Antibody design against toxin CcdB

The target is toxin CcdB from Pseudomonadota: MARFDVFLGSGNAPYLLDVQANELSDLNTRVVVPLIPVSEAPKPAQALNPIFKVDGAQCVMVTQYLAAIPAKTLKKATCSLADRRDEITAALDLLFFGF

The starting antibody Fv, numbered sequentially along each chain: VH: DVQLQESGPSLVKPSQTLSLTCSVTGDSIRNRSWSWIRKFPGNRLEYMGYVFVFGNTLYNPSLKSRISITRDTSKNQYYLDLNSVTTEDTATYYCANYSGEYWGQGTLVTVSA VL: DIVLTQSPATLSVTPGNSVSLSCRASQSVDNWLHWYQQKSHESPRLLIKYASELASGIPSRFSGSGSGTDFTLSINSVETEDFGMYFCQQFDENSSTFGGGTKLEIK

The predicted pose of the binder on its target:
Amino acid sequence: MARFDVFLGSGNAPYLLDVQANELSDLNTRVVVPLIPVSEAPKPAQALNPIFKVDGAQCVMVTQYLAAIPAKTLKKATCSLADRRDEITAALDLLFFGF
Amino acid sequence: DVQLQESGPSLVKPSQTLSLTCSVTGDSIRNRSWSWIRKFPGNRLEYMGYVFVFGNTLYNPSLKSRISITRDTSKNQYYLDLNSVTTEDTATYYCANYSGEYWGQGTLVTVSA
Amino acid sequence: DIVLTQSPATLSVTPGNSVSLSCRASQSVDNWLHWYQQKSHESPRLLIKYASELASGIPSRFSGSGSGTDFTLSINSVETEDFGMYFCQQFDENSSTFGGGTKLEIK
Repeated sequence: MARFDVFLGSGNAPYLLDVQANELSDLNTRVVVPLIPVSEAPKPAQALNPIFKVDGAQCVMVTQYLAAIPAKTLKKATCSLADRRDEITAALDLLFFGF
Repeated sequence: DVQLQESGPSLVKPSQTLSLTCSVTGDSIRNRSWSWIRKFPGNRLEYMGYVFVFGNTLYNPSLKSRISITRDTSKNQYYLDLNSVTTEDTATYYCANYSGEYWGQGTLVTVSA
Repeated sequence: DIVLTQSPATLSVTPGNSVSLSCRASQSVDNWLHWYQQKSHESPRLLIKYASELASGIPSRFSGSGSGTDFTLSINSVETEDFGMYFCQQFDENSSTFGGGTKLEIK
């Protein structure tokens, strides 16, 4: 697993975006952000909640609901958003630093 | 196919808590975001609040001090509690999914002494 | 709070003619606006989502347009089953509101 990999959440719940640095892959937890279909998400705030296409569906990155989860619960990535890293890191910067 | 049904009292006294249940079939409530809406006499619709798929809630600011929306995934139900009701809370109450595709039939609740 | 103003309040039309219903928001809601139909003694029925996307199972004579503050629901060649109330709904990050409705009635 690598940073910006996307995993299927449990019970047909939202997708999970891995936002943890690759240098910290030895930890037994990963920090993830939910990716929630637009139809089920609150209206996205501009840069805080970017929208990505995941498995053909438009999903909102709900940055303010990031969580740490056990790394072993993340199985096979369905895709990667590494080519969109600038938008993801901007959302995280906005959450943590306001800019 | 997803179906919603409201249940609860049709008459509530002023100052009491209005409590309604929405029973959902055809999908797990963990998979969607859910809402409560009401229609007043005179055909005015008011959104009351949502519970999102990740468990957080968003309430109408005018109701924020009085409203609670909760869910019980083991029963596949979600709930409305509205505290300190007055006659102004008399309305038909609907449960619906957040995107508005599925609605219950509605239940009339009258607040009267 | 974002106020949605629907106009006209009542619209009388002969079946077969086309109509447009207006919804104006007091501030931008981007395309986060839905349209509903509600007939007497029925629950609301979603017609249009996100300003212009036709909901599943809705006839193509319904269409939506607009973004920001000005939105239009169009019904091409009104049929007798189309009479009833029409509501717009907006979402913002803090809440949601409905418009006051437009009654579509037979002329």

Every structure and binding effect described here is a computational prediction, not a measurement.

What happens when the starting design receives heavy-chain S33G/N56D/Y98N, one replacement in each heavy-chain CDR? It is predicted to bind far worse. Originally, S33 hydrogen-bonds to target E40, N56 to target Y65, and Y98 to the backbone of target A41. The variant cannot be placed reliably, and the trial does not separate the three replacements.

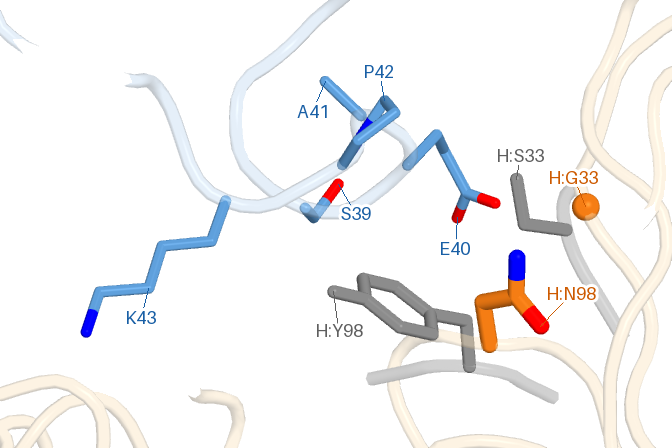
Heavy-chain S33G/Y98N near target S39 to K43, with old side chains gray, new ones orange and target residues blue. Throughout, dashed lines are the polar contacts of just the one model drawn; the description keeps to bonds found in a majority of the models.

How does heavy-chain Y98F/S99Y, in CDR-H3, fare? It is predicted to be neutral, so the starting design stays. Without its hydroxyl, position 98 loses the hydrogen bond to target A41, and its ring rests on target P42. The new Y99 takes over that bond, which may explain the even trade.

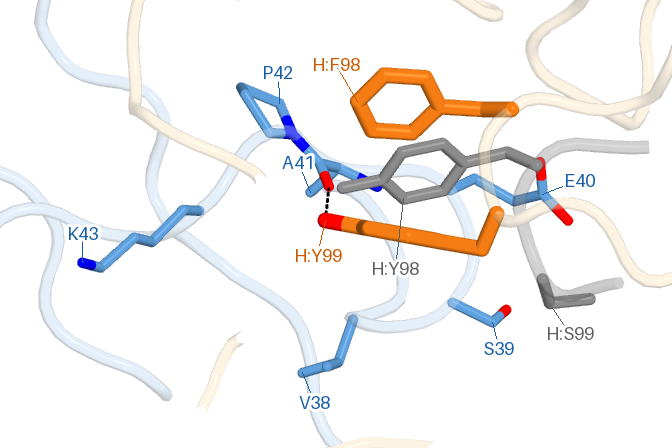
Heavy-chain Y98F/S99Y beside target V38 to K43.

What about heavy-chain F52N/S99V with light-chain S28Q? The prediction is about level, and nothing is kept. In CDR-H2, N52 gives up the ring's contacts with target A41 and P42, while the other two positions remain peripheral. Gains elsewhere, including a backbone hydrogen bond between light-chain F91 and target K43, may compensate.

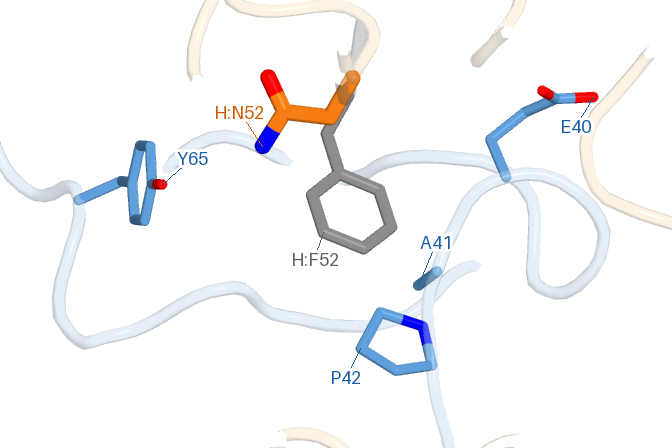
Heavy-chain F52N with target E40, A41, P42 and Y65.

What does heavy-chain R30K/S33R with light-chain Y50W do? The modelled interaction gets much weaker. Beforehand, R30 in CDR-H1 grazes target G11, S33 sits against target E40, and Y50 in CDR-L2 meets target V38. Arginine may be too bulky for the serine's place, but there is no dependable structure to show which replacement matters.

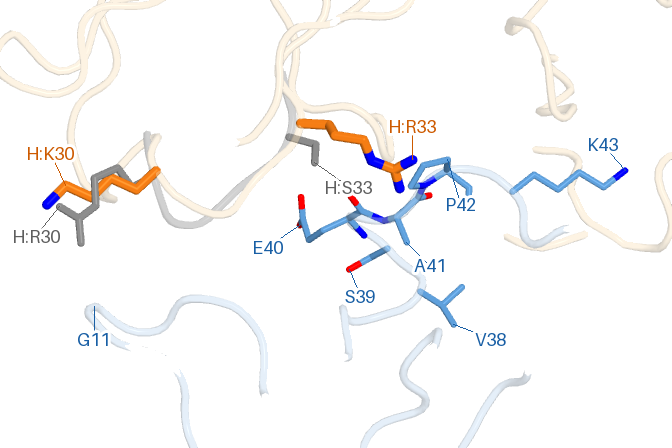
Heavy-chain R30K/S33R overlaid on the earlier pose, near target G11 and V38 to K43.

Where does heavy-chain R32H/F52M with light-chain W32E land? Far behind the starting design in the prediction. It removes the arginine that forms a salt bridge with target E40, the ring against target A41 and P42, and the CDR-L1 tryptophan covering target V38 and P42 to P44. Losing both charge pairing and aromatic surface plausibly hurts, though the new contacts are uncertain.

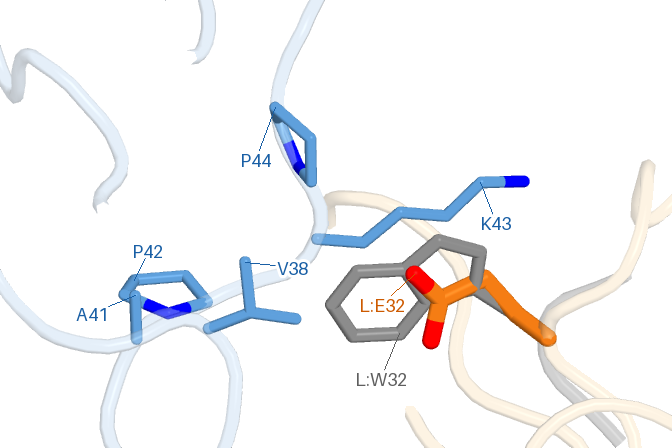
Light-chain W32E overlaid on the earlier pose, near target V38 and A41 to P44.

What is the effect of heavy-chain S33G alone? It is predicted to be deleterious. Serine holds target E40 through both its backbone and its hydroxyl. Glycine lacks the hydroxyl and can loosen a loop, and either could matter, although the variant's position on the target is unresolved.

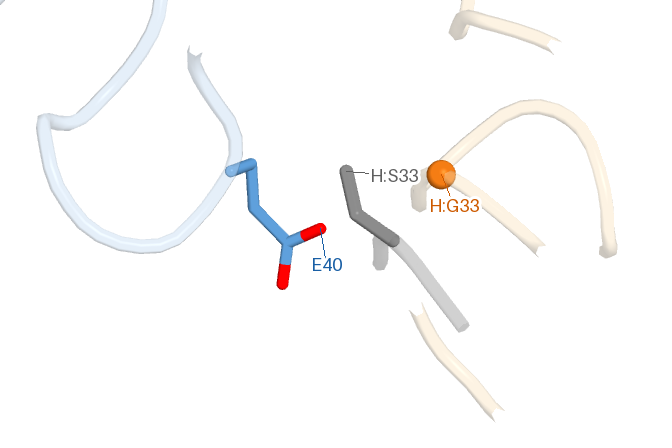
Heavy-chain S33G beside target E40.

How does the design respond to light-chain F91D, in CDR-L3? It is predicted to bind much worse. F91 only brushes target K43, and the variant has no trustworthy placement, so contacts do not explain the result. The ring may support the neighbouring loops in a way a small charged group cannot.

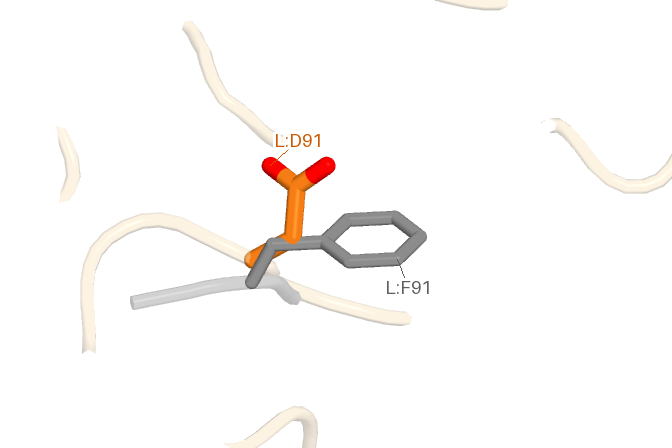
Light-chain F91D overlaid on the earlier pose, with no target residue close enough to draw.

What follows from heavy-chain N56D with light-chain E93R? The pair is predicted to be beneficial and gives the best design so far. D56 retains the hydrogen bond and contact with target Y65, whose hydroxyl suits a carboxylate partner. In CDR-L3, E93 hardly reaches target K43, whereas the longer R93 lies against target A45. Either replacement could supply the gain.

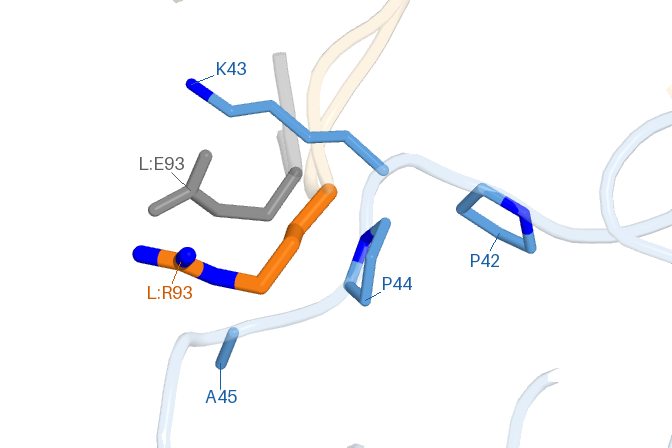
Light-chain E93R beside target P42 to A45.

With those carried forward, what does heavy-chain N31Q change? The modelled interaction gets stronger, and the replacement is kept. N31, in CDR-H1, only skims target G11, N12 and E40. One more methylene apparently gives the amide the reach to hydrogen-bond to the backbone of target G11 and settle against N12 and P14. Heavy-chain R30 also gains contact with target N12.

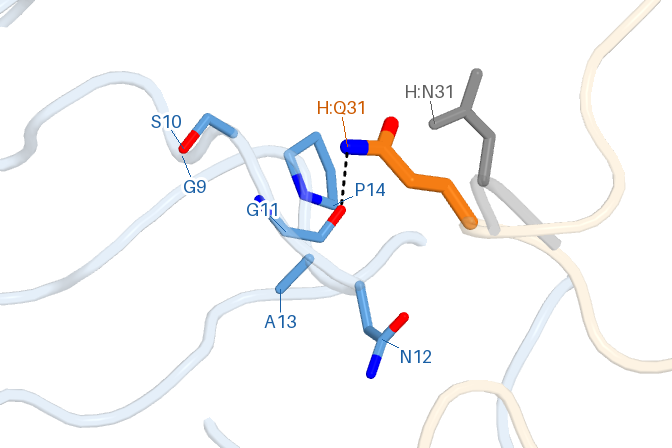
Heavy-chain N31Q along target G9 to P14.

How does heavy-chain Y98R compare with the best design so far? It is far inferior by the score. Arginine makes a hydrogen bond to the backbone of target A41 but loses the tyrosine's packing across E40, A41 and P42. This stretch seems to favor a flat ring over a flexible, charged side chain.

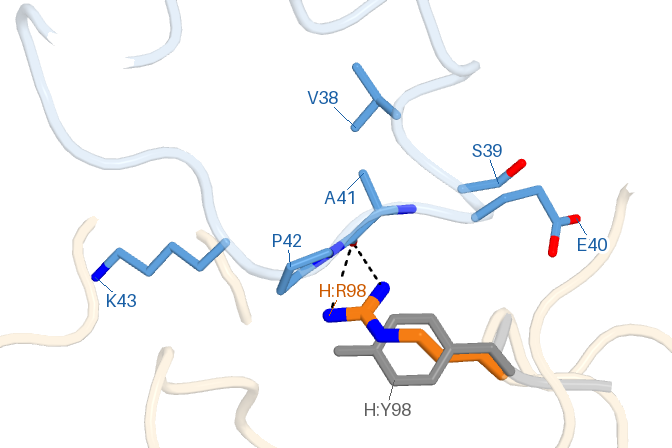
Heavy-chain Y98R beside target V38 to K43.

What comes of heavy-chain F52M/F54Y, in CDR-H2? The variant comes out far behind in the prediction. Position 52 loses target I36 and A41, and position 54 loses target N12, A13 and Y65. Heavy-chain Q31 also loses its hydrogen bond. An added hydroxyl may fit this largely nonpolar patch poorly, but the methionine could be equally responsible.

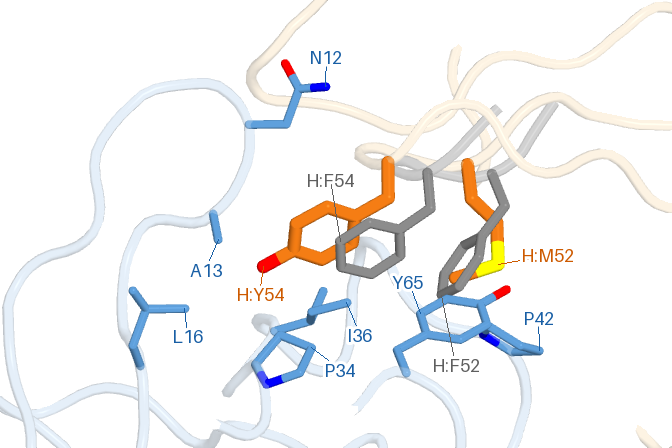
Heavy-chain F52M/F54Y among target N12, A13, P34, I36, P42 and Y65.

And heavy-chain F52A/F54T, at the same positions? This is predicted to be strongly deleterious. A52 scarcely reaches target Y65, and T54 keeps only target P34 and I36. Heavy-chain Y50 gains a hydrogen bond to target Y65, but heavy-chain Q31 again loses its own. The small side chains probably leave the patch underfilled.

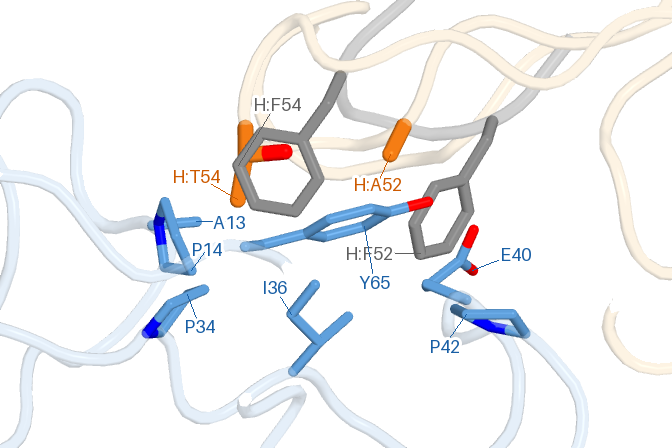
Heavy-chain F52A/F54T among target A13, P34, I36, P42 and Y65.

What happens with heavy-chain R32Y, in CDR-H1? The modelled interaction gets far weaker. Tyrosine still lies against target E40 but cannot form the salt bridge, and some packing elsewhere is lost. The missing positive charge is the likeliest cause.

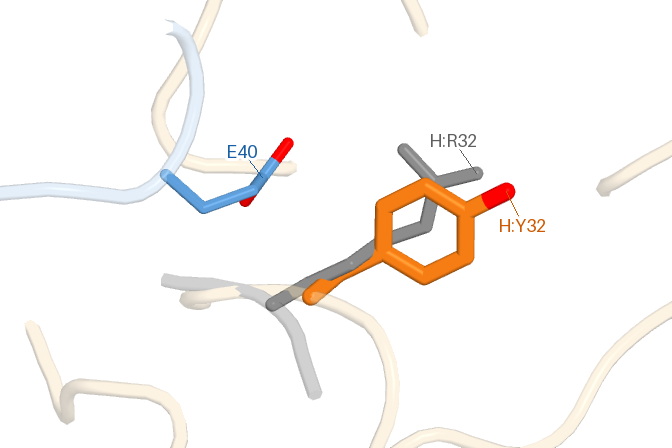
Heavy-chain R32Y beside target E40.

What if heavy-chain Q31N and light-chain R93E restore two starting residues? The variant is predicted to bind worse than the best design so far. N31 loses the hydrogen bond to target G11 and the contacts with N12 and P14. E93 draws back from target K43 and A45. Reach may matter at both sites, though this trial changes them together.

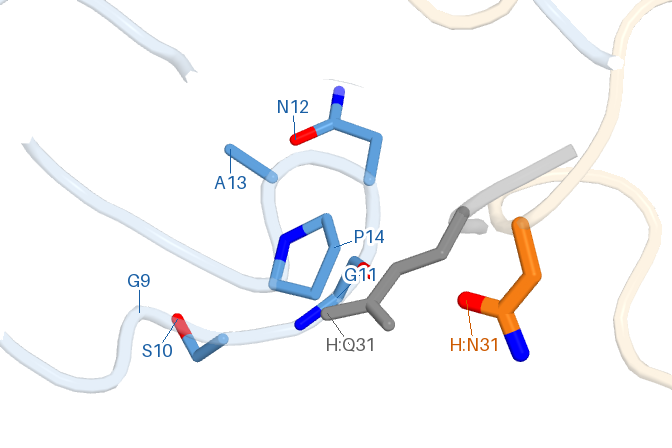
Heavy-chain Q31N along target G9 to P14.

How does heavy-chain R32F perform? It is far inferior by the score. Like tyrosine, phenylalanine touches target E40 without pairing with its charge. No other contacts change this time, which strengthens the inference that the salt bridge is what counts.

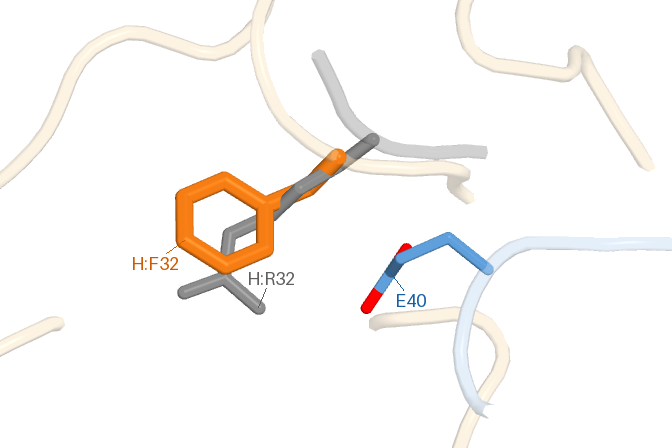
Heavy-chain R32F beside target E40.

What results from heavy-chain R30I/F54L/Y98F? It comes out ahead in the prediction and becomes the best design so far. The branched L54 trades target N12 for the nonpolar V62 while keeping A13, P34, I36 and Y65. F98 preserves the ring's contacts with target E40 to P42, and I30 only grazes target G11 and N12. Light-chain F91 gains a backbone hydrogen bond with target K43, while some packing elsewhere is lost. Leucine's fit is a plausible contributor, but no trial isolates it.

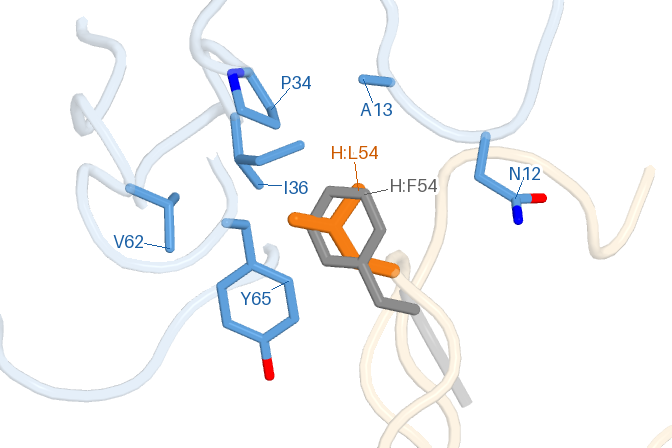
Heavy-chain F54L among target N12, A13, P34, I36, V62 and Y65.

What does heavy-chain S33G do in this new setting? It is again predicted to be deleterious, so serine stays. Glycine keeps its own backbone hydrogen bond to target E40, but the bond from the serine hydroxyl disappears and nearby contacts shift. That hydroxyl therefore appears useful in both settings.

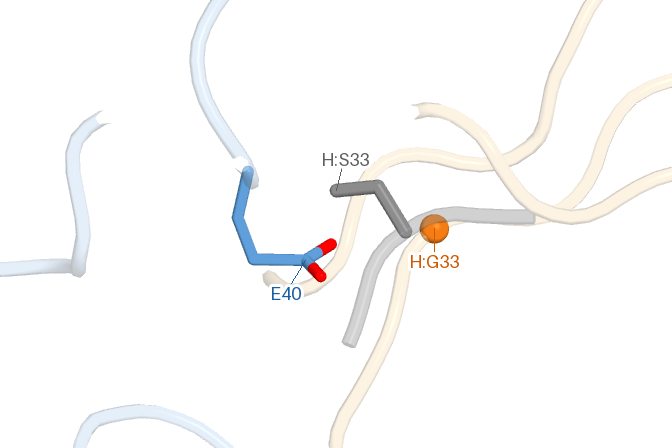
Heavy-chain S33G next to target E40.

The best design overall carries heavy-chain R30I/N31Q/F54L/N56D/Y98F and light-chain E93R. Its interface is modelled with confidence, and it is predicted to bind far better than the starting design.

Its sequence: VH: DVQLQESGPSLVKPSQTLSLTCSVTGDSIIQRSWSWIRKFPGNRLEYMGYVFVLGDTLYNPSLKSRISITRDTSKNQYYLDLNSVTTEDTATYYCANFSGEYWGQGTLVTVSA VL: DIVLTQSPATLSVTPGNSVSLSCRASQSVDNWLHWYQQKSHESPRLLIKYASELASGIPSRFSGSGSGTDFTLSINSVETEDFGMYFCQQFDRNSSTFGGGTKLEIK

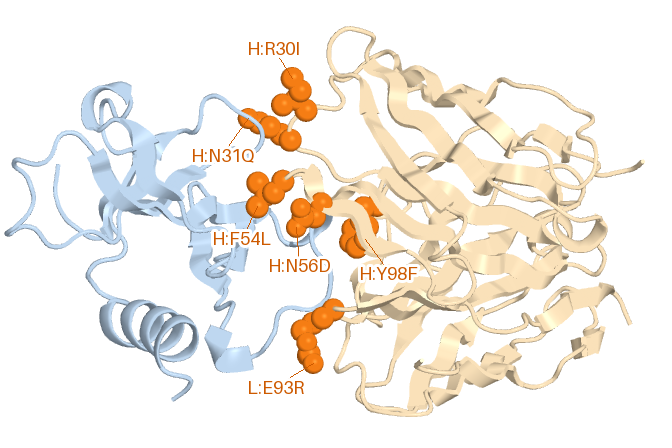
The whole final complex, with the target pale blue, the binder pale orange and side chains that differ from the start as orange spheres.

Against CcdB, the predictions favor holding target E40 with a positive charge at heavy-chain 32 and a small hydroxyl side chain at heavy-chain 33. They favor aromatic rings along target E40 to P44, at heavy-chain 98 and probably light-chain 32, with light-chain D30 pairing with target K43. The patch around target P34, I36 and V62 appears to suit a sizeable nonpolar residue such as leucine at heavy-chain 54. Glutamine at heavy-chain 31 reaches the backbone of target G11, while heavy-chain D56 at target Y65 and light-chain R93 at target A45 are favored as a pair.

The predictions argue against uncharged rings at heavy-chain 32, glycine at heavy-chain 33, arginine at heavy-chain 98 and aspartate at light-chain 91. They also disfavor removing the ring at heavy-chain 52 while making heavy-chain 54 more polar.